Side-chain swaps in a minibinder against an N-acetyltransferase domain-containing protein

A tryptophan, the only one in the site, projected from a helix of the target beside the last few residues of the binder. The target was an N-acetyltransferase domain-containing protein, possibly a single domain of it, and the binder was an 85-residue helical miniprotein. All structures and changes in binding described here came from computation, and none was measured.

Target sequence: MLDIRRASRHDALQTYAIRRQAILWQCTEAYDVALAQAWADVPFTEGYAALVAEHFHLACMGDTIVATGMLDLRSGELGALFVLPAFMGRGIARAMVEHLEGIARAEGLEAVNLDSTLNAAAFYRRCGYIGDALSVYQSPFGLELSCIPMRKVLVEV

Starting binder sequence: SEPLSEEEIEELREMMAEAKEEHGDRLDVFASVFEDAVERKDYARLRFLRKMLEYVATGEFKELSDEEKDEVLDSYLIELFRTPT

This is the structural model for those sequences.
């Protein structure tokens, strides 16, 4: 039913739409509305399309892309985890996290790290991530976004 | 973000042109981001690109292998769009 695959450049506009909707839906209660709007409105560019083509994974239900995610193998950072609002609450975000962790393990990473949005921290804790310190992310698009840095050790003791 | 002057933007355009001449297609994506940022007056993104171009102009970057150059530029691409998740 759910299939996770690498993105291609053709998927870029659809991934951007998912990002926008997820930020506006999930984040407006945790963040000031004007800030969430500015964050969602970061422009689509050919640079974003290149990022999608090179690094994104997509969760698909049939022909419908319902979520994104990426893992930077050099830093161990999980990012761009966004789910279409209509498909939230179905375990899709967890499936994507588990998929990316599987890649991390196969590539020999000992841990995965991320900067959680304020509203998603509880979700990541249920996925086994640890972190409770409030921090501020200084974005390259000129916004200051509160976040919670979190980390999960993948190596069994 | 503080505005950049027209002189600062022209300096950055020259830096981008030099980087493209030396490193070719590797910079195409960033040149595209640069032109969009100029059009939108996205000064935060222009400052990010300046930091990248300053490093790309160093001897340290120029001495890297092709693979290492690609990895550095890919890390800038990831950072350019990085956001809490």
């Amino acid at each position: 039913m759910l299939d996770i695959r690498r993105a291609s450049r053709h998927d870029a506009l659809q991934t951007y739409a998912i990002r926008r909707q997820a930020i506006l839906w999930q984040c407006t209660e945790a963040y000031d509305v004007a800030l969430a709007q500015a964050w969602a409105d970061v422009p689509f560019t050919e640079g974003y399309a290149a990022l999608v083509a090179e690094h994104f994974h997509l969760a698909c239900m049939g022909d419908t892309i319902v979520a994104t995610g990426m893992l930077d193998l050099r830093s161990g950072e999980l990012g761009a985890l966004f789910v279409l609002p209509a498909f939230m609450g179905r375990g899709i975000a967890r499936a994507m996290v588990e998929h990316l962790e599987g890649i991390a393990r196969a590539e020999g990473l000992e841990a995965v790290n991320l900067d959680s949005t304020l509203n998603a921290a509880a979700f990541y804790r249920r996925c086994g991530y640890i972190g409770d310190a409030l921090s501020v992310y200084q974005s390259p698009f000129g916004l200051e976004l509160s976040c919670i840095p979190m980390r999960k050790v993948l190596v069994e003791v | 973000s503080e505005p950049l002057s027209e002189e600062e933007i022209e300096e950055l355009r020259e830096m981008m042109a030099e980087a493209k001449e030396e490193h070719g297609d590797r910079l195409d994506v960033f040149a595209s981001v640069f032109e969009d940022a100029v059009e939108r007056k996205d000064y935060a993104r222009l400052r990010f690109l300046r930091k990248m171009l300053e490093y790309v102009a160093t001897g340290e970057f120029k001495e890297l292998s092709d693979e290492e150059k690609d990895e550095v530029l890919d890390s800038y691409l990831i950072e350019l769009f990085r956001t809490p998740t």

In the starting model, the binder's second helix lay against target Pro43, Thr45 and Ala50, and its third met the loop bearing Pro140 and Phe141. Its fifth helix covered target Gly47, Leu51 and His55, and its tail ran past that tryptophan, Trp39. Each variant was made from the current lead, initially the starting design, and compared with it.

Variant 1. Changing binder phenylalanine 48 to proline was predicted to weaken binding. The ring had rested on target Pro140 from the third helix, whereas proline made no lasting contact. Further away, binder Asp74 lost its hydrogen bond to target His55 and its salt bridge to Arg74. Proline lacks the amide hydrogen that a helix uses, so it may have disturbed the backbone. The swap was dropped.

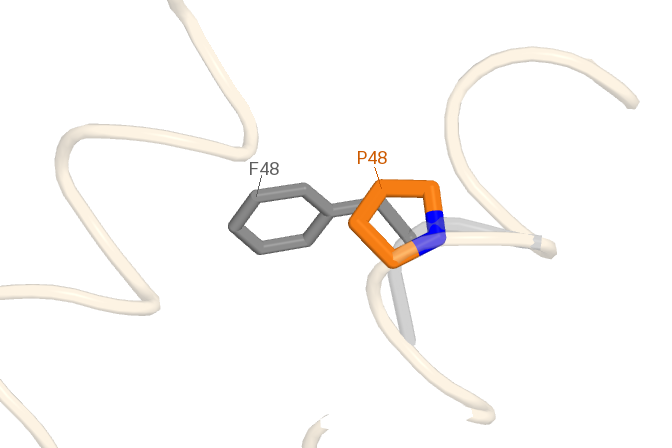
Phenylalanine 48 to proline, with the old binder overlaid on the new pose; close-ups show old side chains in gray, new ones in orange and target residues in blue, though none is near enough here. These views use one predicted model apiece and draw its polar contacts as dashes; the discussion ignores those that don't recur across predictions.

Variant 2. With binder arginine 40 to phenylalanine, the modelled interaction got much weaker. Both side chains lay against target Pro43 from the second helix, so the contacts did not explain the decline. The loss of a positive charge or of a flexible, water-friendly side chain may have mattered. Arginine was retained.

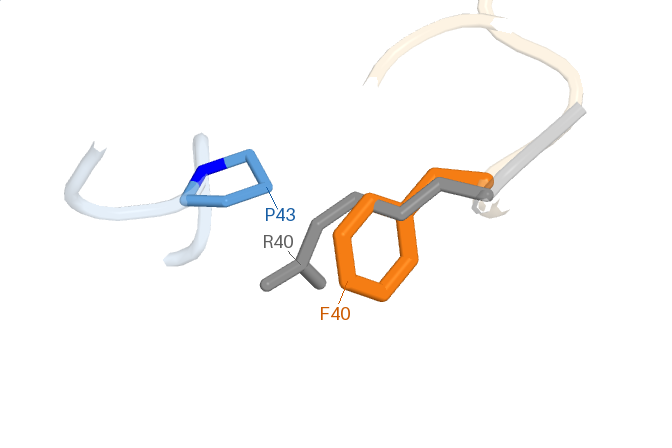
Arginine 40 to phenylalanine, beside target Pro43.

Variant 3. The swap of binder isoleucine 78 to histidine gave a far poorer predicted binder. Isoleucine had reached from the fifth helix into a patch formed by target Leu51, His55, Met70 and Asp72. The variant could not be placed reliably on the target. A flat, polar ring probably suited the leucine and methionine less well than a branched hydrocarbon did, and the lead was unchanged.

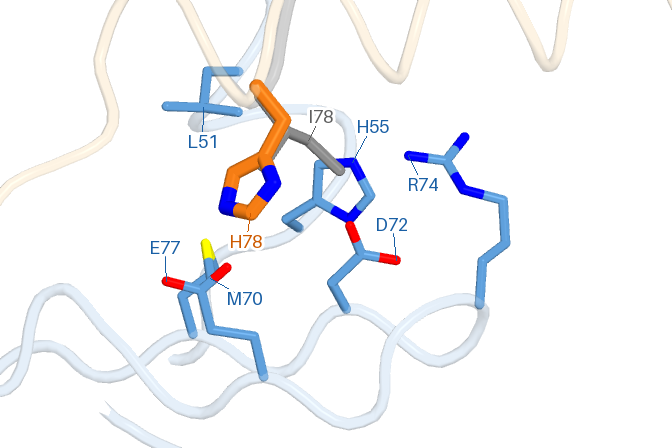
Isoleucine 78 to histidine, among target Leu51, His55, Met70, Asp72, Arg74 and Glu77.

Variant 4. Binder phenylalanine 48 to alanine left predicted binding about the same. As with proline, the contact with target Pro140 disappeared, along with the polar bonds of binder Asp74, although here binder Ser75 gained a hydrogen bond to target Asp72. The ring therefore seemed dispensable, and alanine's ease in a helix may have separated it from proline. The swap was not adopted.

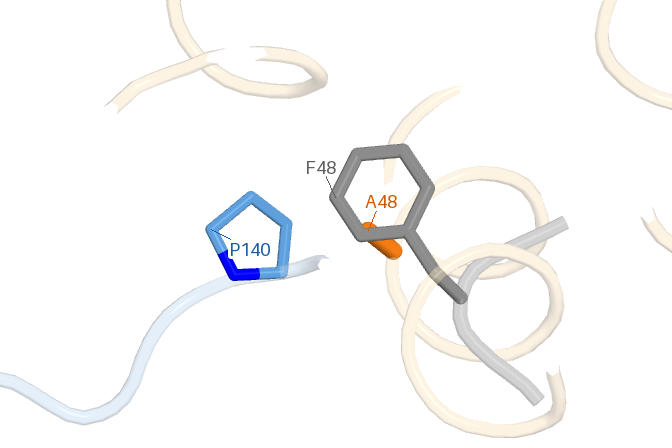
Phenylalanine 48 to alanine, near target Pro140.

Variant 5. Two binder swaps, arginine 40 to aspartate and glutamate 71 to isoleucine, were together predicted to bind much worse. The short aspartate gave up the contact with target Pro43. Isoleucine, in the fifth helix, settled against target Arg74, which the glutamate had only grazed. The result fitted a preference for arginine at position 40, but neither swap was tested alone, and both were discarded.

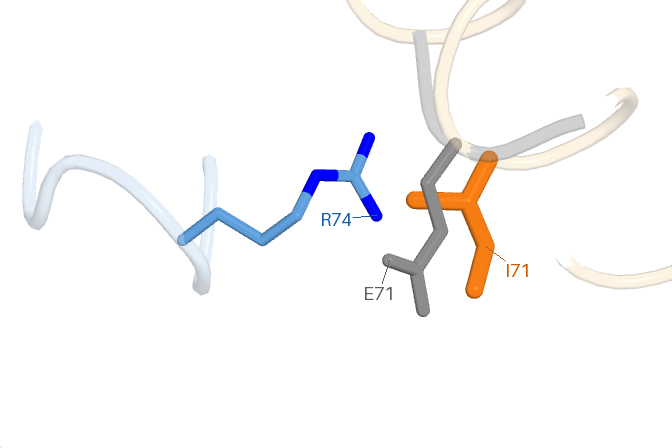
Glutamate 71 to isoleucine, beside target Arg74.

Variant 6. Combining binder phenylalanine 81 to glutamine with threonine 85 to valine greatly weakened predicted binding. Phenylalanine had covered target Gly47, Tyr48 and Leu51, while the terminal threonine had hydrogen-bonded to the backbone of target Ala80 and Leu81. The variant had no dependable pose. One swap made a hydrophobic contact polar and the other removed a bonding hydroxyl, so either could have been responsible. Neither was kept.

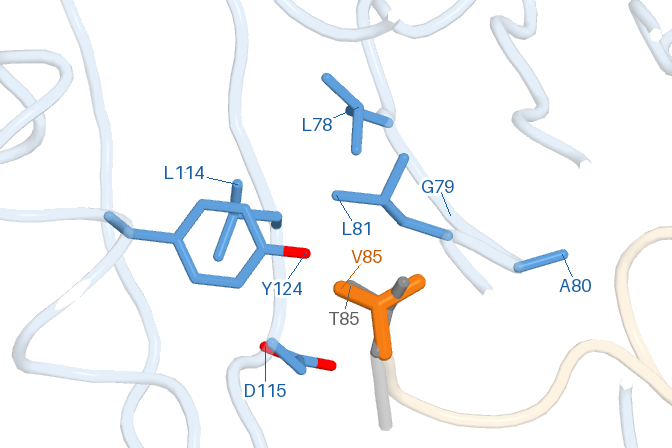
Threonine 85 to valine, with target Leu78, Gly79, Ala80, Leu81, Leu114, Asp115 and Tyr124.

Variant 7. When the swap was binder proline 84 to tyrosine, the modelled interaction became far weaker. This tail proline had nestled among target Trp39, Thr117, Tyr137, Leu145 and Cys147. With tyrosine, the binder's placement was too uncertain to assign contacts. The larger ring may have crowded the pocket, or the tail may have needed proline's rigidity. Proline stayed.

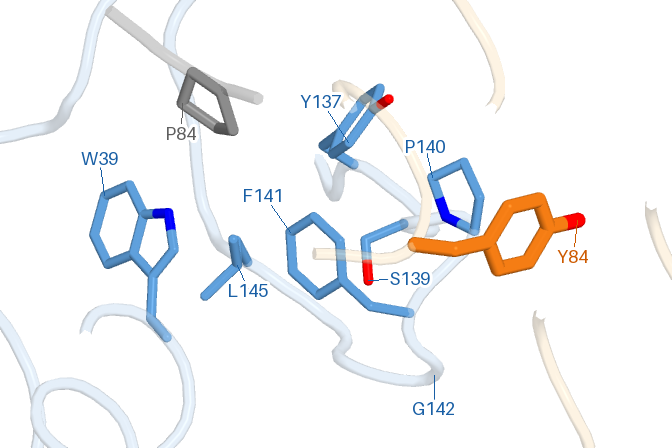
Proline 84 to tyrosine, overlaid on the earlier design's pose, with target Trp39, Tyr137, Pro140, Phe141 and Leu145.

Variant 8. Changing binder arginine 45 to glutamine made no appreciable difference to predicted binding. This third-helix residue formed a hydrogen bond from its own backbone to that of target Pro140, and glutamine preserved it. Such a bond needs no particular side chain, which probably explained the tolerance. The current lead kept its arginine.

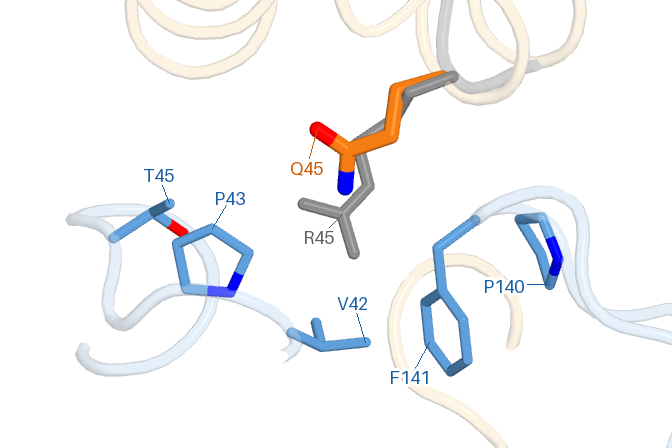
Arginine 45 to glutamine, near target Val42, Pro43, Thr45, Pro140 and Phe141.

Variant 9. Binder aspartate 74 to valine was predicted to bind much worse. From the fifth helix, the carboxylate had made a hydrogen bond to target His55 and a salt bridge to target Arg74. Valine still touched the histidine but could form neither bond. Because variant 4 had lost the same bonds without a net penalty, valine's poor fit to a helix or to polar surroundings may also have contributed. The swap was set aside.

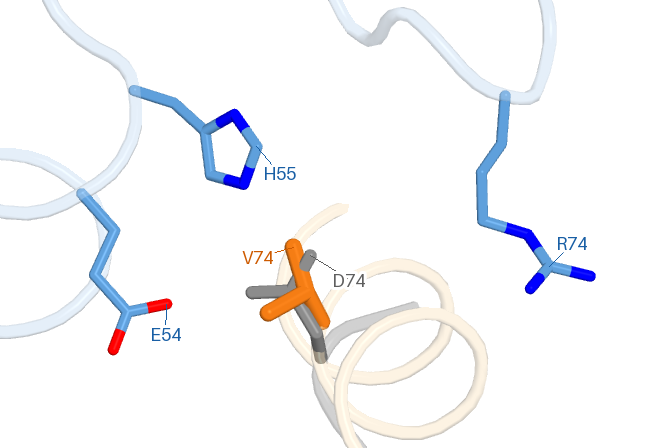
Aspartate 74 to valine, with target Glu54, His55 and Arg74.

Variant 10. A far poorer predicted binder resulted from binder phenylalanine 81 to valine. The ring's contacts with target Gly47, Tyr48 and Leu51 gave way to an unreliable pose. Glycine leaves an open patch on a helix that a broad ring can cover, and valine, though hydrophobic, was probably too short to do so. Phenylalanine remained in the lead.

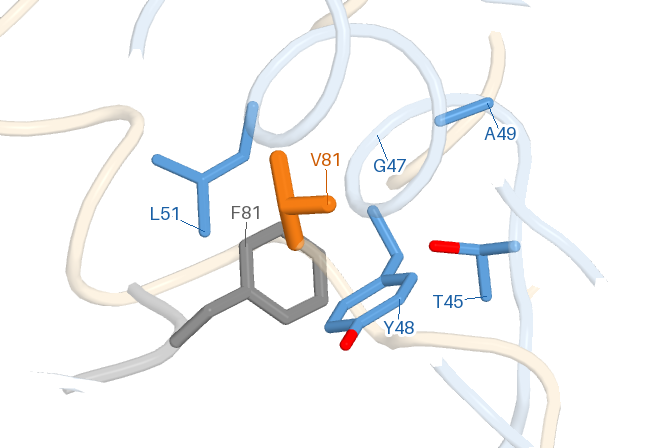
Phenylalanine 81 to valine, overlaid on the earlier design's pose, with target Thr45, Gly47, Tyr48, Ala49 and Leu51.

Variant 11. The swap of binder proline 84 to leucine was predicted to weaken binding sharply. Leucine kept all of proline's partners and added target Asp115. Elsewhere, binder Arg45 lost its backbone bond to target Pro140, and binder Arg82 no longer lay against target Tyr137. Taken with the tyrosine result, this suggested that a compact, rigid residue mattered more here than additional contact. The swap was not carried forward.

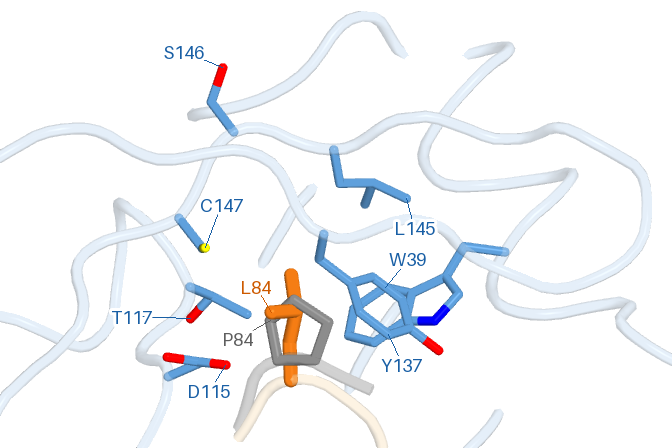
Proline 84 to leucine, among target Trp39, Asp115, Thr117, Tyr137, Leu145 and Cys147.

Variant 12. With binder glutamate 79 to lysine and threonine 85 to asparagine, the modelled interaction got stronger. Position 79 only brushed target Tyr137 and Pro140, before and after. Asparagine kept threonine's hydrogen bonds and added one to the backbone of target Asp115, while its own backbone bonded to target Tyr124. An amide can both donate and accept hydrogen bonds, which plausibly suited this stretch of exposed backbone. The contacts pointed toward position 85, but the swaps were not separated. Both entered the current lead.

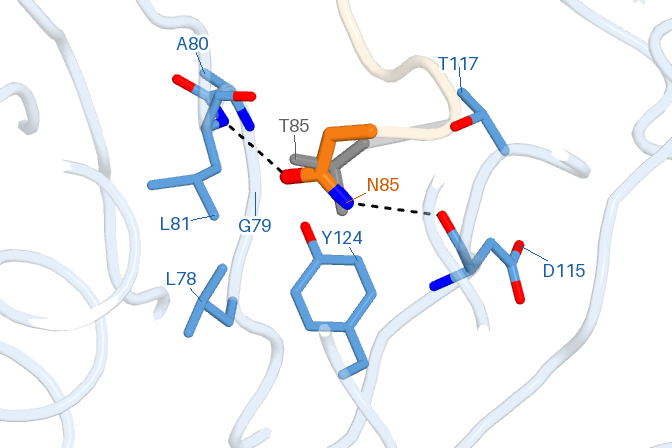
Threonine 85 to asparagine, with target Gly79, Ala80, Leu81, Asp115, Thr117 and Tyr124.

Variant 13. Binder phenylalanine 48 to isoleucine was predicted to bind far worse than the new lead. Isoleucine made no stable contact with the target. The neighbouring contacts also shifted: binder Ala44 left target Phe141, and binder Arg45 lost its backbone bond to Pro140. Since alanine had been tolerated, the missing ring alone was an unlikely cause. Isoleucine branches close to the backbone and may have unsettled the third helix. It was not retained.

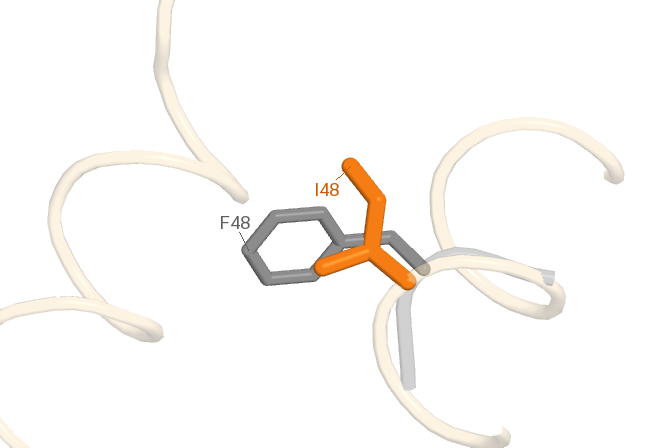
Phenylalanine 48 to isoleucine, with the old binder overlaid on the new pose and no target residue near enough to draw.

Variant 14. Changing binder valine 33 to glutamate gave a much better predicted binder. From the second helix, valine had scarcely reached target Thr45 and Gly47. Glutamate lay against both and hydrogen-bonded to Thr45 and to the backbone of Gly47. These residues sit where a target helix begins, and the free amide groups at such a position typically welcome a carboxylate. Binder Arg45, Leu80 and Phe81 also gained contact with target Phe141, while binder Val29 and Asp36 lost their contacts. This variant became the current lead.

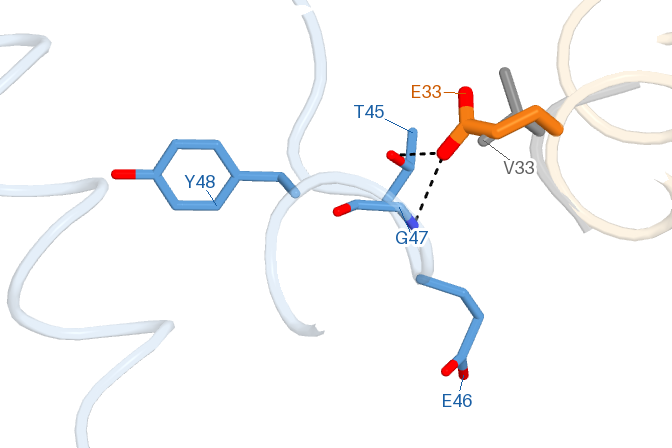
Valine 33 to glutamate, beside target Thr45, Glu46, Gly47 and Tyr48.

Variant 15. Predicted binding weakened with binder phenylalanine 81 to threonine. The ring had spanned target Gly47, Tyr48, Leu51 and Phe141, whereas threonine reached only Leu51. The nearby binder residues Leu77 and Leu80 each lost a contact as well. As with valine, a small side chain apparently could not bridge this surface, and the lead was left as it was.

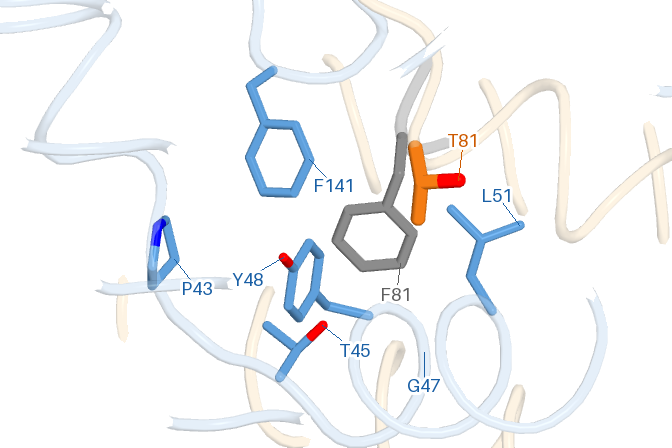
Phenylalanine 81 to threonine, with target Pro43, Thr45, Gly47, Tyr48, Leu51 and Phe141.

Variant 16. Pairing binder leucine 80 to valine with arginine 82 to lysine made the modelled interaction much weaker. The shorter valine no longer met target Phe141. Arginine had formed salt bridges with target Glu77 and Asp115 and, through its backbone, a hydrogen bond to Tyr137, but lysine held none of these. Arginine's forked head may be better able to engage two acids, although the cost could not be divided between the swaps. Both were dropped.

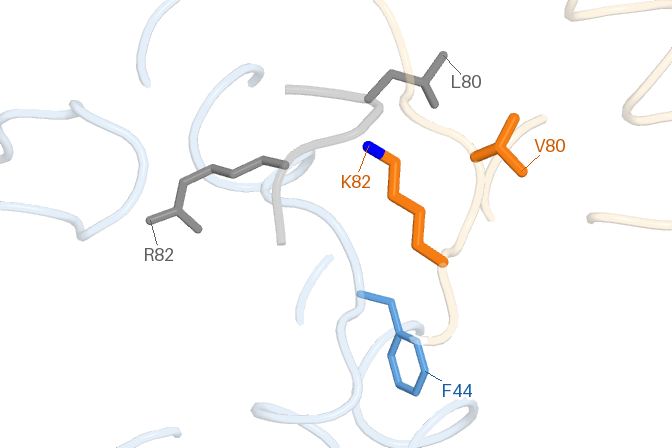
Arginine 82 to lysine and leucine 80 to valine, with the old binder overlaid on the new pose and target Phe44 drawn.

The best design overall was variant 14, which carried valine 33 to glutamate, glutamate 79 to lysine and threonine 85 to asparagine. It was predicted to bind far better than the starting design, and its interface was modelled with confidence.

Final binder sequence: SEPLSEEEIEELREMMAEAKEEHGDRLDVFASEFEDAVERKDYARLRFLRKMLEYVATGEFKELSDEEKDEVLDSYLIKLFRTPN

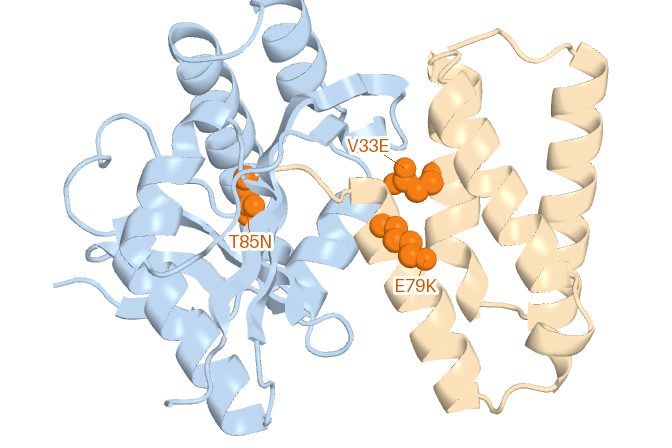
The final complex, with the target in pale blue, the binder in pale orange and the side chains that differ from the start as orange spheres.

The predictions favored a binder anchored by its fifth helix and tail. The helix did best with isoleucine at 78 against target Leu51 and Met70, an aromatic ring at 81 over Gly47 and Tyr48, and aspartate at 74 beside His55 and Arg74. In the tail, proline at 84 suited the pocket beside target Trp39. On the evidence of paired swaps only, the models also preferred leucine at 80, arginine at 82 between the two target acids, and asparagine at 85 with lysine at 79. In the second helix, they favored arginine at 40 and glutamate at 33, facing the start of the target helix.

Glutamine at binder position 45 and alanine at 48 were tolerated without predicted gain. The predictions argued against histidine at 78, small side chains at 81, bulky ones at 84, valine at 74, phenylalanine at 40, and proline or isoleucine at 48.